# Substitutions in an antibody Fv against a sigma-70 region 4 domain protein

The target is an RNA polymerase sigma factor 70 region 4 type 2 domain-containing protein from Eubacteriales Family XIII. Incertae Sedis, and the sequence used may be one domain of it. The site is mostly helical and mixes hydrophobic side chains with charged ones.

Target sequence: MIEEEKYRDYKADHERRIAKAFSELSVSQRDLLKALYEDGMSKQEYADAIGVSPSAISHRLETIRKKLKKVLR

Starting Fv, with heavy-chain and light-chain variable domains: VH: QVQLVQSGAEVKKPGASVKVSCKASGYTYFLVAMNWMRQAPGQGLEWMGWITLFIGTTTYADKFQGRVTFTLDTSISTAYMELSRLRSDDTAVYYCARPETMYDFYFDYWGQGTLVTVSS VL: DVVMTQSPLSLPVTLGQPASISCRSSQSLVDSRGKTDLHWYLQKPGQSPQLLIYLASNRASGVPDRFSGSGSGTDFTLKISRVEAEDVGVYYCMQSRALPLTFGQGTKLEIK

Modelled complex:
């Protein structure tokens, strides 16, 4: 009960990996995720709010996606 | 308010494939597991696996490994389940369902179900 | 695989009377966080399942307080204090302690 059983708990492993993944995000990356996925802003709305293009937001999202996919794989 | 709307009923012949869509509306879907279940006529529920929204990583129940594929189209907030090499015992209502948060594995939101009938 | 066993499979109940449904798991559903990974759904006739109880004892949003869940480890109970006509359907327990996620066989509640 015992470390082997702890590591086979898929939810504990999932929570640990999520915490690590978020710890690797910058403040601006977390702000972007909050704006789009908690606050419900569109890419255009957030881009306007911070003075960049919607394509810049898309690039930042792809960077985040790659980072999270690597950690959460 | 989150709603999951699935594609319409399908009739398929043995050996074919079917692709069921599940479109999410409402708020955030970040890293939430979109699960797929099925229910054969008059039977109970069977879990098929999930796809993690945003990143698209998948977990398949061993029974379906090699025959089922989950995918996402994030541009239209839609998850897909494709089941190949269909048999008559794949006749069932297929459901998408998801929890409220990325930490939960019990399903607050269910699609309306998609009947897939496999017959010769 | 964790086997979930429900009893009874058929439950005729007089309107206004209490009902009780049992669910038993083949292994403990207590996870490493101390949560009990047992959930209850109701599938009304012709509808999708809906969440009633999560983590053994918590009522989902909008679920009347006549529904309650209890139990720990491997033995769980769903209780309805006063059955109403709208409670008709098939009740399923589900475990999320281990993969694959597994359901009980269902308990069909009917008004007699």
């Amino acid at each position: 009960m015992i470390e082997e059983e702890k590591y086979r708990d898929y939810k504990a492993d999932h929570e640990r990996r999520i915490a690590k993944a978020f710890s690797e995000l910058s403040v601006s990356q977390r702000d972007l995720l909050k704006a789009l996925y908690e606050d419900g802003m569109s890419k255009q709305e957030y881009a306007d709010a911070i003075g960049v293009s919607p394509s810049a937001i898309s690039h930042r999202l792809e960077t985040i996606r790659k980072k999270l996919k690597k950690v959460l794989r | 308010q989150v709603q999951l709307v699935q594609s319409g009923a399908e009739v398929k012949k043995p050996g074919a494939s079917v692709k069921v869509s599940c479109k999410a509306s409402g708020y955030t879907y970040f890293l939430v597991a979109m699960n797929w279940m099925r229910q054969a006529p008059g039977q109970g529920l069977e879990w098929m696996g999930w796809i993690t929204l945003f990143i698209g990583t998948t977990t398949y129940a061993d029974k379906f490994q090699g025959r089922v594929t989950f995918t996402l189209d994030t541009s239209i907030s839609t998850a897909y389940m494709e089941l190949s090499r269909l048999r008559s015992d794949d006749t069932a209502v297929y459901y998408c369902a998801r929890p409220e948060t990325m930490y939960d594995f019990y399903f607050d939101y269910w699609g309306q179900g998609t009947l897939v009938t496999v017959s010769s | 695989d964790v086997v979930m066993t429900q009893s009874p499979l058929s439950l005729p109940v007089t309107l206004g009377q209490p009902a009780s449904i049992s669910c038993r798991s083949s292994q403990s559903l207590v996870d490493s966080r101390g949560k009990t990974d047992l959930h209850w759904y109701l599938q009304k006739p012709g509808q999708s399942p809906q969440l009633l109880i999560y983590l053994a004892s918590n009522r989902a949003s909008g679920v009347p307080d006549r529904f309650s869940g209890s139990g720990s480890g491997t033995d769980f109970t769903l209780k309805i204090s006063r059955v109403e006509a709208e409670d008709v359907g098939v009740y399923y327990c589900m475990q999320s302690r281990a993969l694959p996620l597994t359901f009980g066989q269902g308990t069909k509640l009917e008004i007699k």

Every structure and binding effect described here is predicted by computation, not measured. Residues are numbered sequentially along each chain, not by an antibody scheme.

At the start, the heavy-chain loops CDR-H1 and CDR-H2 cover a largely hydrophobic patch that includes target F22, L33, Y37, I64, L68 and L72. CDR-H3 and the light-chain loops meet the more polar stretch from target D9 to I18. Each variant is built on and compared with the incumbent, the best design so far.

## Heavy-chain F30W

Heavy-chain F30, in CDR-H1, rests against target F22, L33, Y37 and L68. With tryptophan in its place, predicted affinity is about the same, and the starting design remains the incumbent.

W30 keeps those partners, while heavy-chain Y29 reaches target E38 and heavy-chain I55 reaches target L68. The patch apparently accommodates a larger ring without rewarding it.

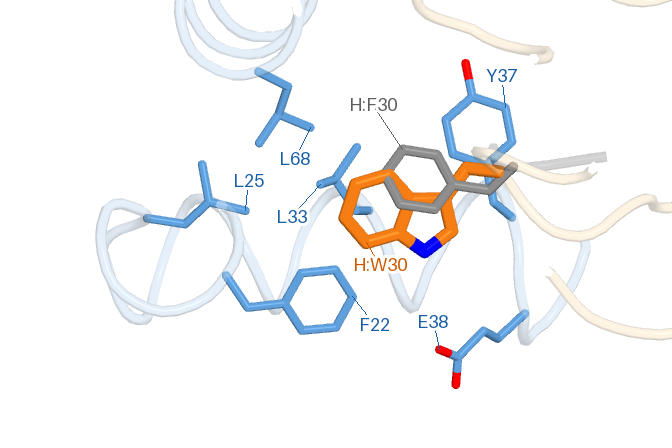
Heavy-chain F30W near target F22, L33, Y37 and L68, with the old side chain gray, the new one orange and target residues blue. Dashes in these pictures mark polar contacts in a single prediction; the text goes by what most predictions agree on, which may be fewer bonds.

## Heavy-chain M102D

In CDR-H3, heavy-chain M102 touches target I18 and F22 and makes a backbone hydrogen bond to H14. Aspartate leaves predicted affinity essentially unchanged and is not kept.

D102 retains the hydrogen bond and the I18 contact but loses F22. Elsewhere, heavy-chain L31 and I55 leave target L72 for I18 and L68, respectively, and heavy-chain T28 gains a backbone hydrogen bond with target Y37. The gains may offset the losses.

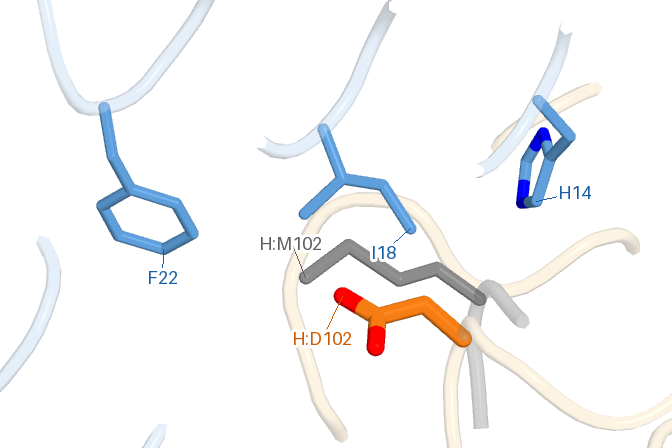
Heavy-chain M102D with target H14, I18 and F22.

## Heavy-chain F54R + F105Y

Heavy-chain F54, in CDR-H2, lies against target Y37, I64, R65 and L68, while heavy-chain F105, in CDR-H3, meets target Y10, K11 and H14. Substituting arginine and tyrosine, respectively, is expected to reduce affinity, so the incumbent stands.

R54 keeps Y37 and makes a backbone hydrogen bond to R65, but gives up I64 and L68. Y105 retains the ring contacts and adds a hydrogen bond to target E15, although hydrogen bonds to target H14 and D9 disappear elsewhere. Lost hydrophobic packing is a plausible cause, but the two effects cannot be separated.

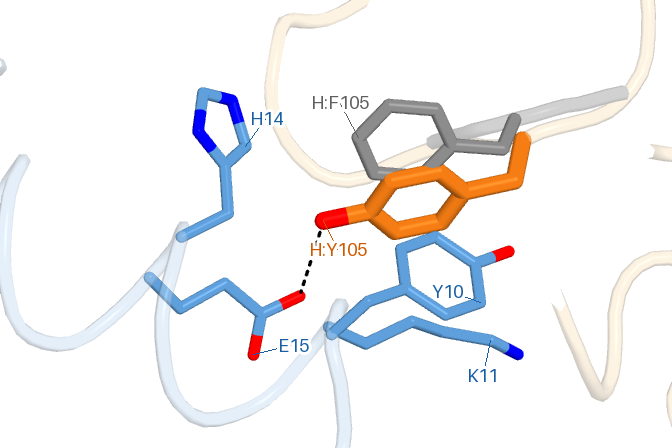
Heavy-chain F105Y with target Y10, K11, H14 and E15.

## Heavy-chain I55R

Heavy-chain I55, in CDR-H2, contacts target K69 and L72. When it becomes arginine, predicted affinity decreases sharply, and isoleucine stays.

The complex cannot be modelled reliably, so the new contacts are unknown. A long, positive side chain probably suits neither the leucine nor the like-charged lysine.

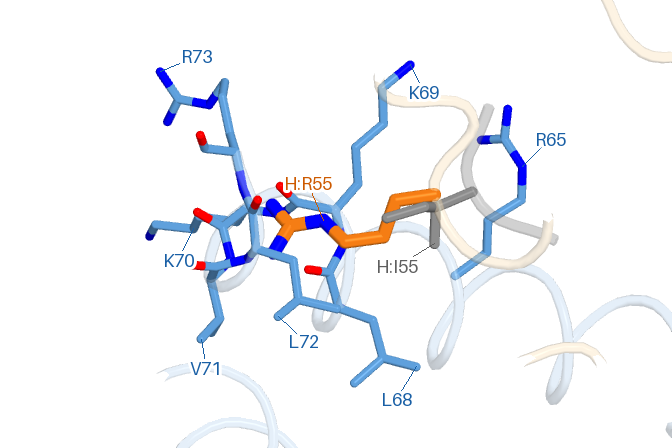
Heavy-chain I55R, overlaid on the earlier design's pose, near target R65, L68, K69, L72 and R73.

## Heavy-chain T52I

Heavy-chain T52, also in CDR-H2, has no persistent contact with the target. Isoleucine here is expected to enhance affinity, and this variant becomes the incumbent.

I52 has no stable target partner either. Heavy-chain I55 gains target L68, while light-chain D31 comes near the like-charged target D9. These contacts do not clearly explain the gain, which may arise indirectly through the shape of the loop.

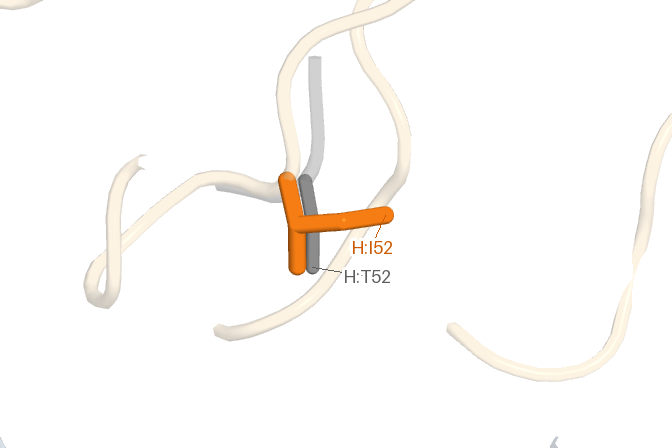
Heavy-chain T52I, with no target residue near enough to be drawn.

## Heavy-chain L31V

Heavy-chain L31, in CDR-H1, leans on target L72. Shortening it to valine decreases predicted affinity, so leucine is retained.

V31 only grazes target L68, and neighboring heavy-chain F30 loses target L33 and L68. Leucine's reach seems to help seat this part of the loop on the hydrophobic patch.

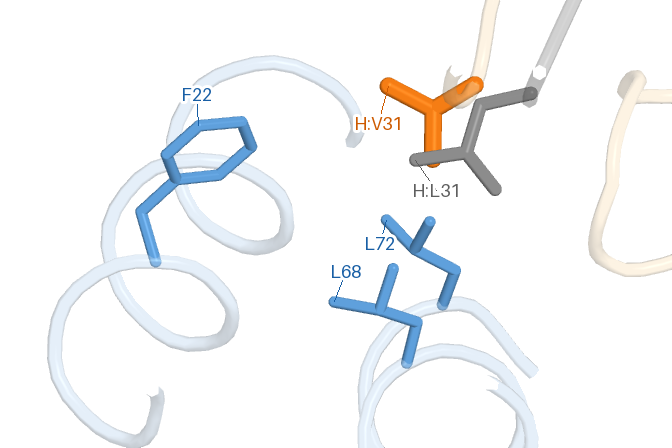
Heavy-chain L31V with target F22, L68 and L72.

## Heavy-chain T57V

Heavy-chain T57, in CDR-H2, touches target K69. Valine has nearly the same shape, with a methyl group in place of the hydroxyl. Predicted affinity increases, and T57V joins T52I in the incumbent.

V57 contacts target R73 as well as K69, and heavy-chain L31 gains target L68. Lysine and arginine carry their charges on hydrocarbon stems, which probably make good partners for a small nonpolar side chain.

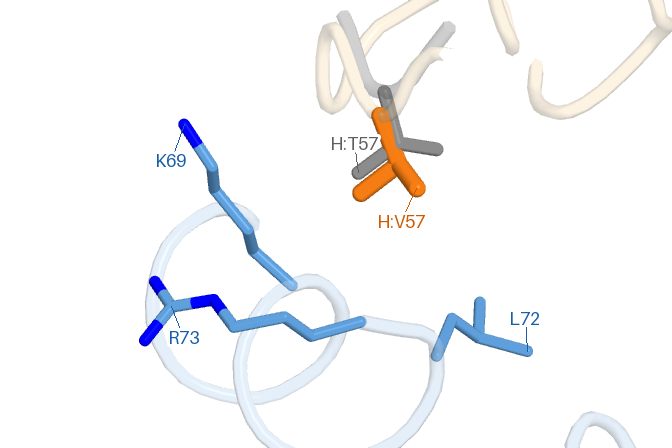
Heavy-chain T57V with target K69, L72 and R73.

## Heavy-chain F105L

The ring of heavy-chain F105 sits among target Y10, K11 and H14. Replacing it with leucine is expected to reduce affinity greatly, and the variant is set aside.

L105 holds only K11. Light-chain D31 and D37 also lose their salt bridges to target K11, and light-chain S32 loses its hydrogen bond to target D9. The ring may therefore both fill space and position the target for these polar contacts.

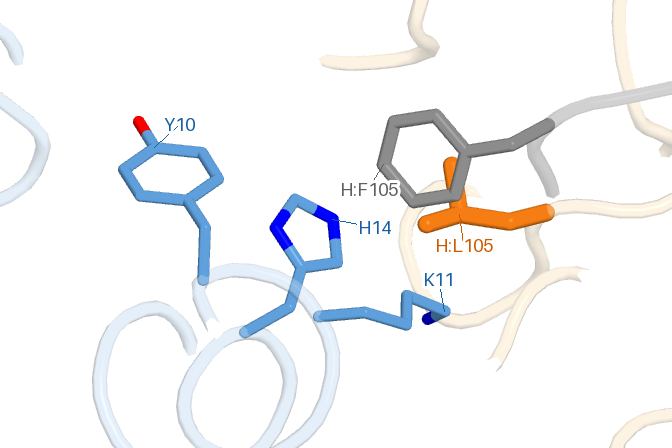
Heavy-chain F105L with target Y10, K11 and H14.

## Light-chain L99I

Light-chain L99, in CDR-L3, lies against target Y10. Its isomer isoleucine makes no appreciable difference to predicted affinity, and the incumbent stays.

I99 meets the same tyrosine, suggesting that either branching pattern supplies enough nonpolar surface.

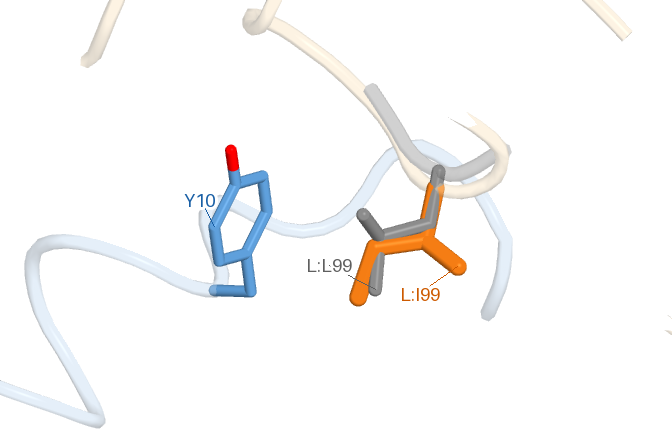
Light-chain L99I beside target Y10.

## Heavy-chain A33L

Heavy-chain A33, in CDR-H1, makes no consistent target contact. Predicted affinity holds roughly level when it is enlarged to leucine, so alanine remains.

The leucine only brushes target H14. Light-chain D37 gains packing against target K11, while heavy-chain Y103 loses target E15. The added bulk seems to fit without building much interface.

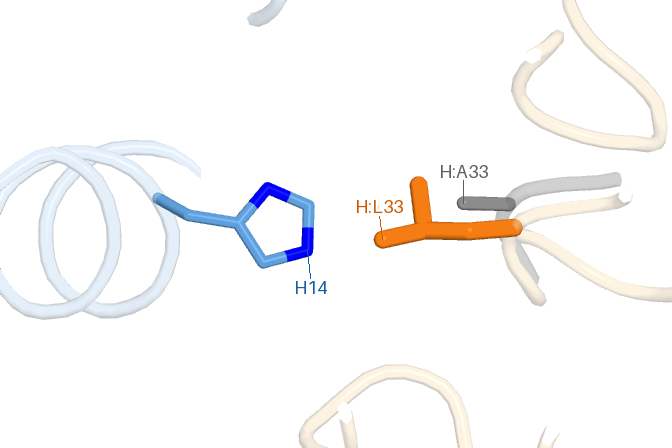
Heavy-chain A33L near target H14.

## Heavy-chain F105Y + light-chain S32Q

Heavy-chain F105 contacts target Y10, K11 and H14, and light-chain S32, in CDR-L1, hydrogen bonds to target D9 through both backbone and side chain. With tyrosine and glutamine at these respective positions, predicted affinity decreases. Neither is carried forward.

Y105 loses H14, and Q32 touches D9 without the hydrogen bonds. Backbone hydrogen bonds from heavy-chain M102 to target H14 and from light-chain S96 to target K11 also vanish. A disrupted polar network could explain the decline, although either substitution might be responsible.

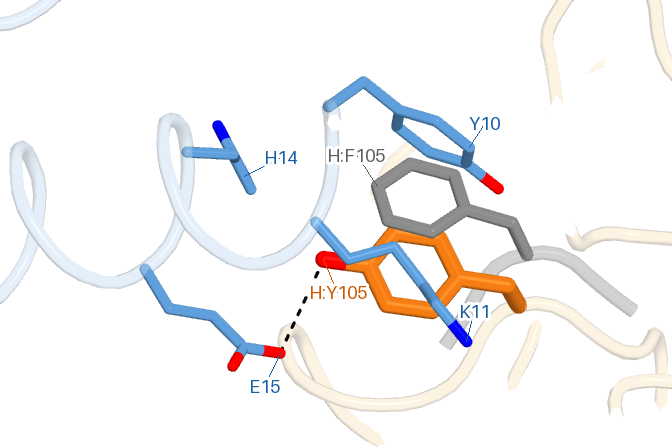
Heavy-chain F105Y near target Y10, K11, H14 and E15.

## Heavy-chain Y29P + I55V

Heavy-chain Y29, in CDR-H1, makes only glancing contact with target Y37, while heavy-chain I55 now rests on target L68, K69 and L72. Proline at 29 together with valine at 55 is expected to enhance affinity, and both enter the incumbent.

P29 has no lasting target contact, and V55 keeps all of isoleucine's partners. Heavy-chain V57 gains target L72, while heavy-chain L31 loses target F22. Proline may stiffen its loop, or valine may let CDR-H2 settle more closely, but neither substitution can be credited alone.

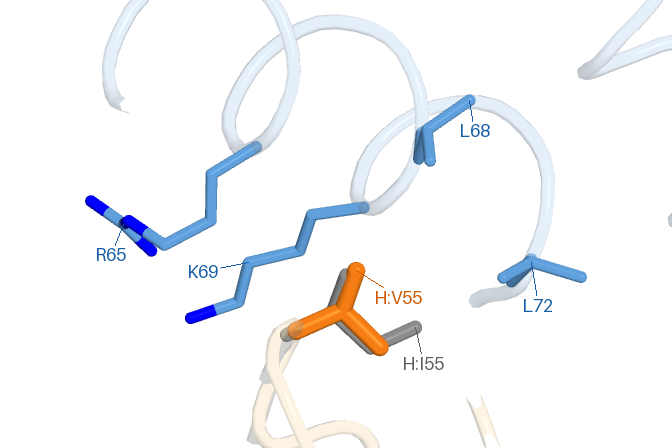
Heavy-chain I55V with target R65, L68, K69 and L72.

## Heavy-chain L31Y

In the incumbent, heavy-chain L31 contacts target L68 and L72. Tyrosine brings a large decrease in predicted affinity and is not adopted.

Y31 keeps L72 but trades L68 for target H14 and I18. Heavy-chain Y27 gains packing with target Y37 and E38, and heavy-chain F54 with target L33. The bulky ring may push the loops into a less favorable arrangement, so new contacts need not mean a better fit. Taken with L31V, this suggests a space suited to leucine's size.

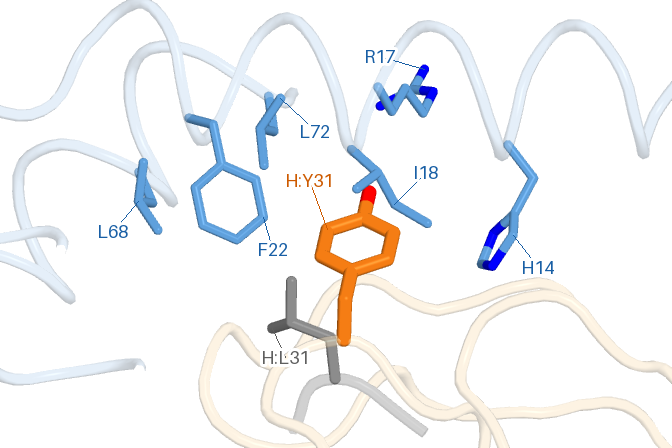
Heavy-chain L31Y with target H14, I18, L68 and L72.

## Heavy-chain F54R + light-chain S96R

Heavy-chain F54 now nestles among target L61, I64, R65 and L68. Light-chain S96, in CDR-L3, hydrogen bonds to target K11 and, through its backbone, to Y10. Arginine at both positions is expected to reduce affinity severely, leaving the incumbent in place.

No dependable binding arrangement emerges. One arginine would put charge into a hydrophobic patch and the other would approach a lysine, so either or both could be at fault.

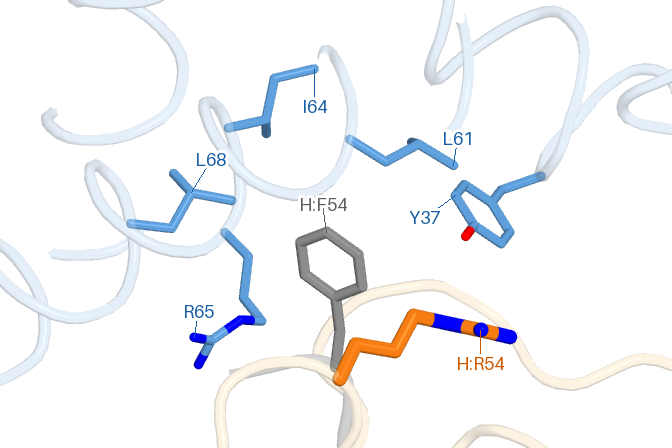
Heavy-chain F54R with target Y37, L61, I64, R65 and L68.

## Heavy-chain F30M + V55Y

Heavy-chain F30 covers target F22, L33, Y37 and L68, and heavy-chain V55 meets target L68, K69 and L72. When they become methionine and tyrosine, predicted affinity decreases steeply, and both are discarded.

M30 loses L68, while Y55 keeps valine's partners. Heavy-chain L31 moves from target L68 and L72 to I18, and heavy-chain F54 loses target L61. Removing one ring or adding the other may upset the packing that the two loops share.

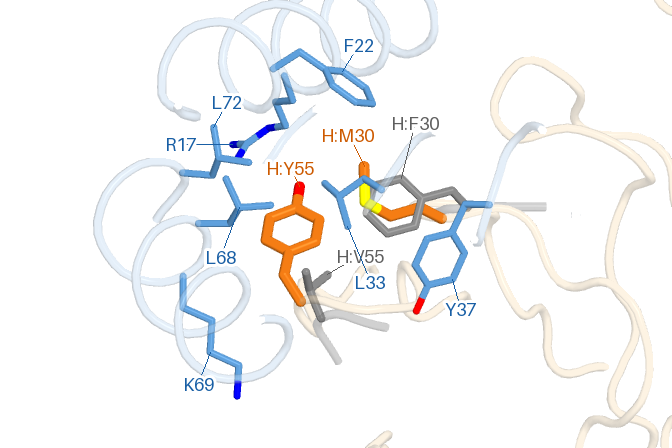
Heavy-chain F30M + V55Y with target F22, L33, Y37, L68, K69 and L72.

## Heavy-chain V55D

Here heavy-chain V55, lying on target L68, K69 and L72, becomes aspartate. The substitution is expected to reduce affinity greatly, so valine stays.

D55 abandons those partners for a salt bridge with target R17. Again heavy-chain L31 loses target L68 and L72, and heavy-chain F54 loses target L61. The ion pair apparently cannot repay the lost packing. Together with I55R, this suggests that charge of either sign is unwelcome here.

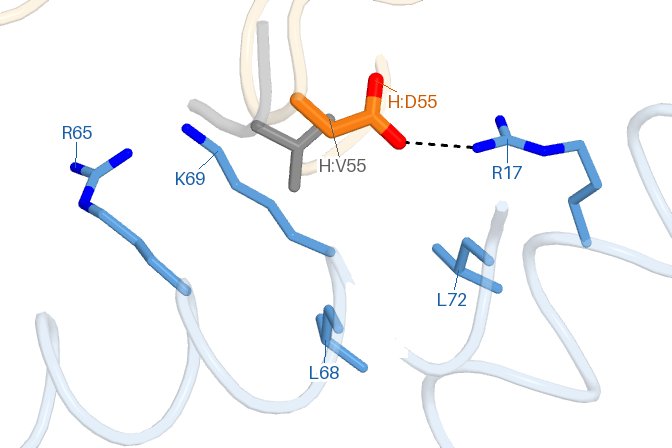
Heavy-chain V55D with target R17, L68, K69 and L72.

## Heavy-chain F105V

Valine replaces the heavy-chain F105 ring that contacts target Y10, K11 and H14. Predicted affinity decreases by a wide margin, and the incumbent is unchanged.

V105 scarcely reaches K11. Light-chain D31 loses its salt bridge to target K11, and light-chain S96 its backbone hydrogen bond to target Y10, although light-chain R97 gains a salt bridge to target D9. As with leucine, a smaller aliphatic side chain seems unable to support this part of the interface.

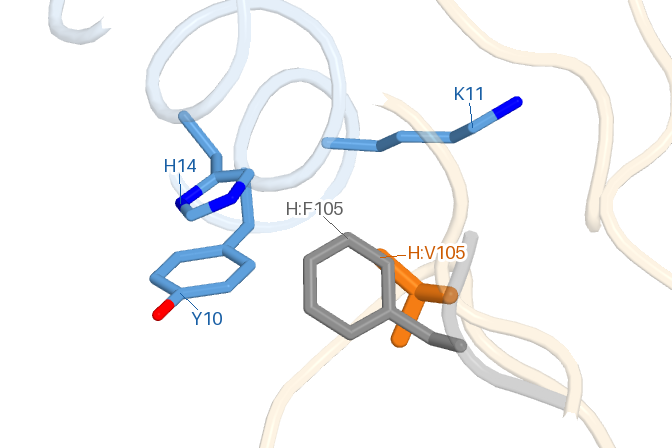
Heavy-chain F105V with target Y10, K11 and H14.

## Heavy-chain Y29P + T52I + I55V + T57V

The best design overall carries these four heavy-chain substitutions and the original light chain. Its predicted affinity is far higher than that of the start, and its interface is modelled with confidence.

Final Fv: VH: QVQLVQSGAEVKKPGASVKVSCKASGYTPFLVAMNWMRQAPGQGLEWMGWIILFVGVTTYADKFQGRVTFTLDTSISTAYMELSRLRSDDTAVYYCARPETMYDFYFDYWGQGTLVTVSS VL: DVVMTQSPLSLPVTLGQPASISCRSSQSLVDSRGKTDLHWYLQKPGQSPQLLIYLASNRASGVPDRFSGSGSGTDFTLKISRVEAEDVGVYYCMQSRALPLTFGQGTKLEIK

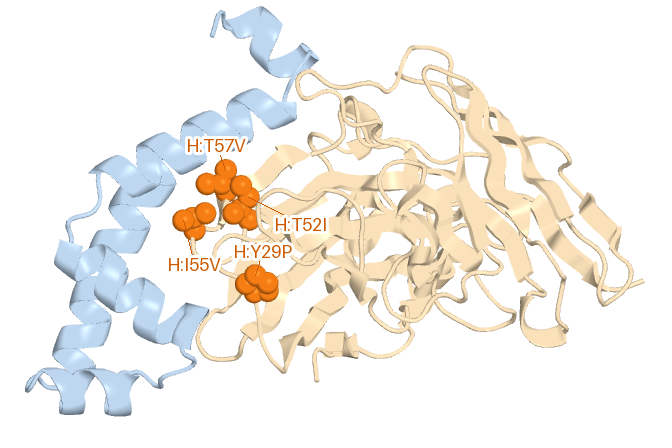
The whole final complex, with the target pale blue, the binder pale orange and side chains that differ from the start as orange spheres.

## What this target wants from a binder

On the hydrophobic patch around target L68 and L72, the predictions favor nonpolar side chains of matched size. Heavy-chain position 30 accepts phenylalanine or tryptophan, 31 prefers leucine, 55 takes valine or isoleucine, and 57 prefers valine to threonine. Heavy-chain F54 also seems worth keeping, though it is replaced only in paired variants. Away from direct contact, heavy-chain I52 is favored, as is P29 in combination with V55.

Around target Y10, K11 and H14, the predictions favor phenylalanine at heavy-chain 105, surrounded by polar light-chain partners. In the final model, light-chain D31 and D37 pair with target K11, light-chain R33 pairs with target E15, and light-chain S32 and S96 supply hydrogen bonds. Heavy-chain 33 and 102 and light-chain 99 each tolerate the one alternative tried.

The predictions argue against charge at heavy-chain 55, valine or tyrosine at heavy-chain 31, and smaller aliphatic residues at heavy-chain 105. In these variants, a new salt bridge is not expected to make up for lost hydrophobic packing.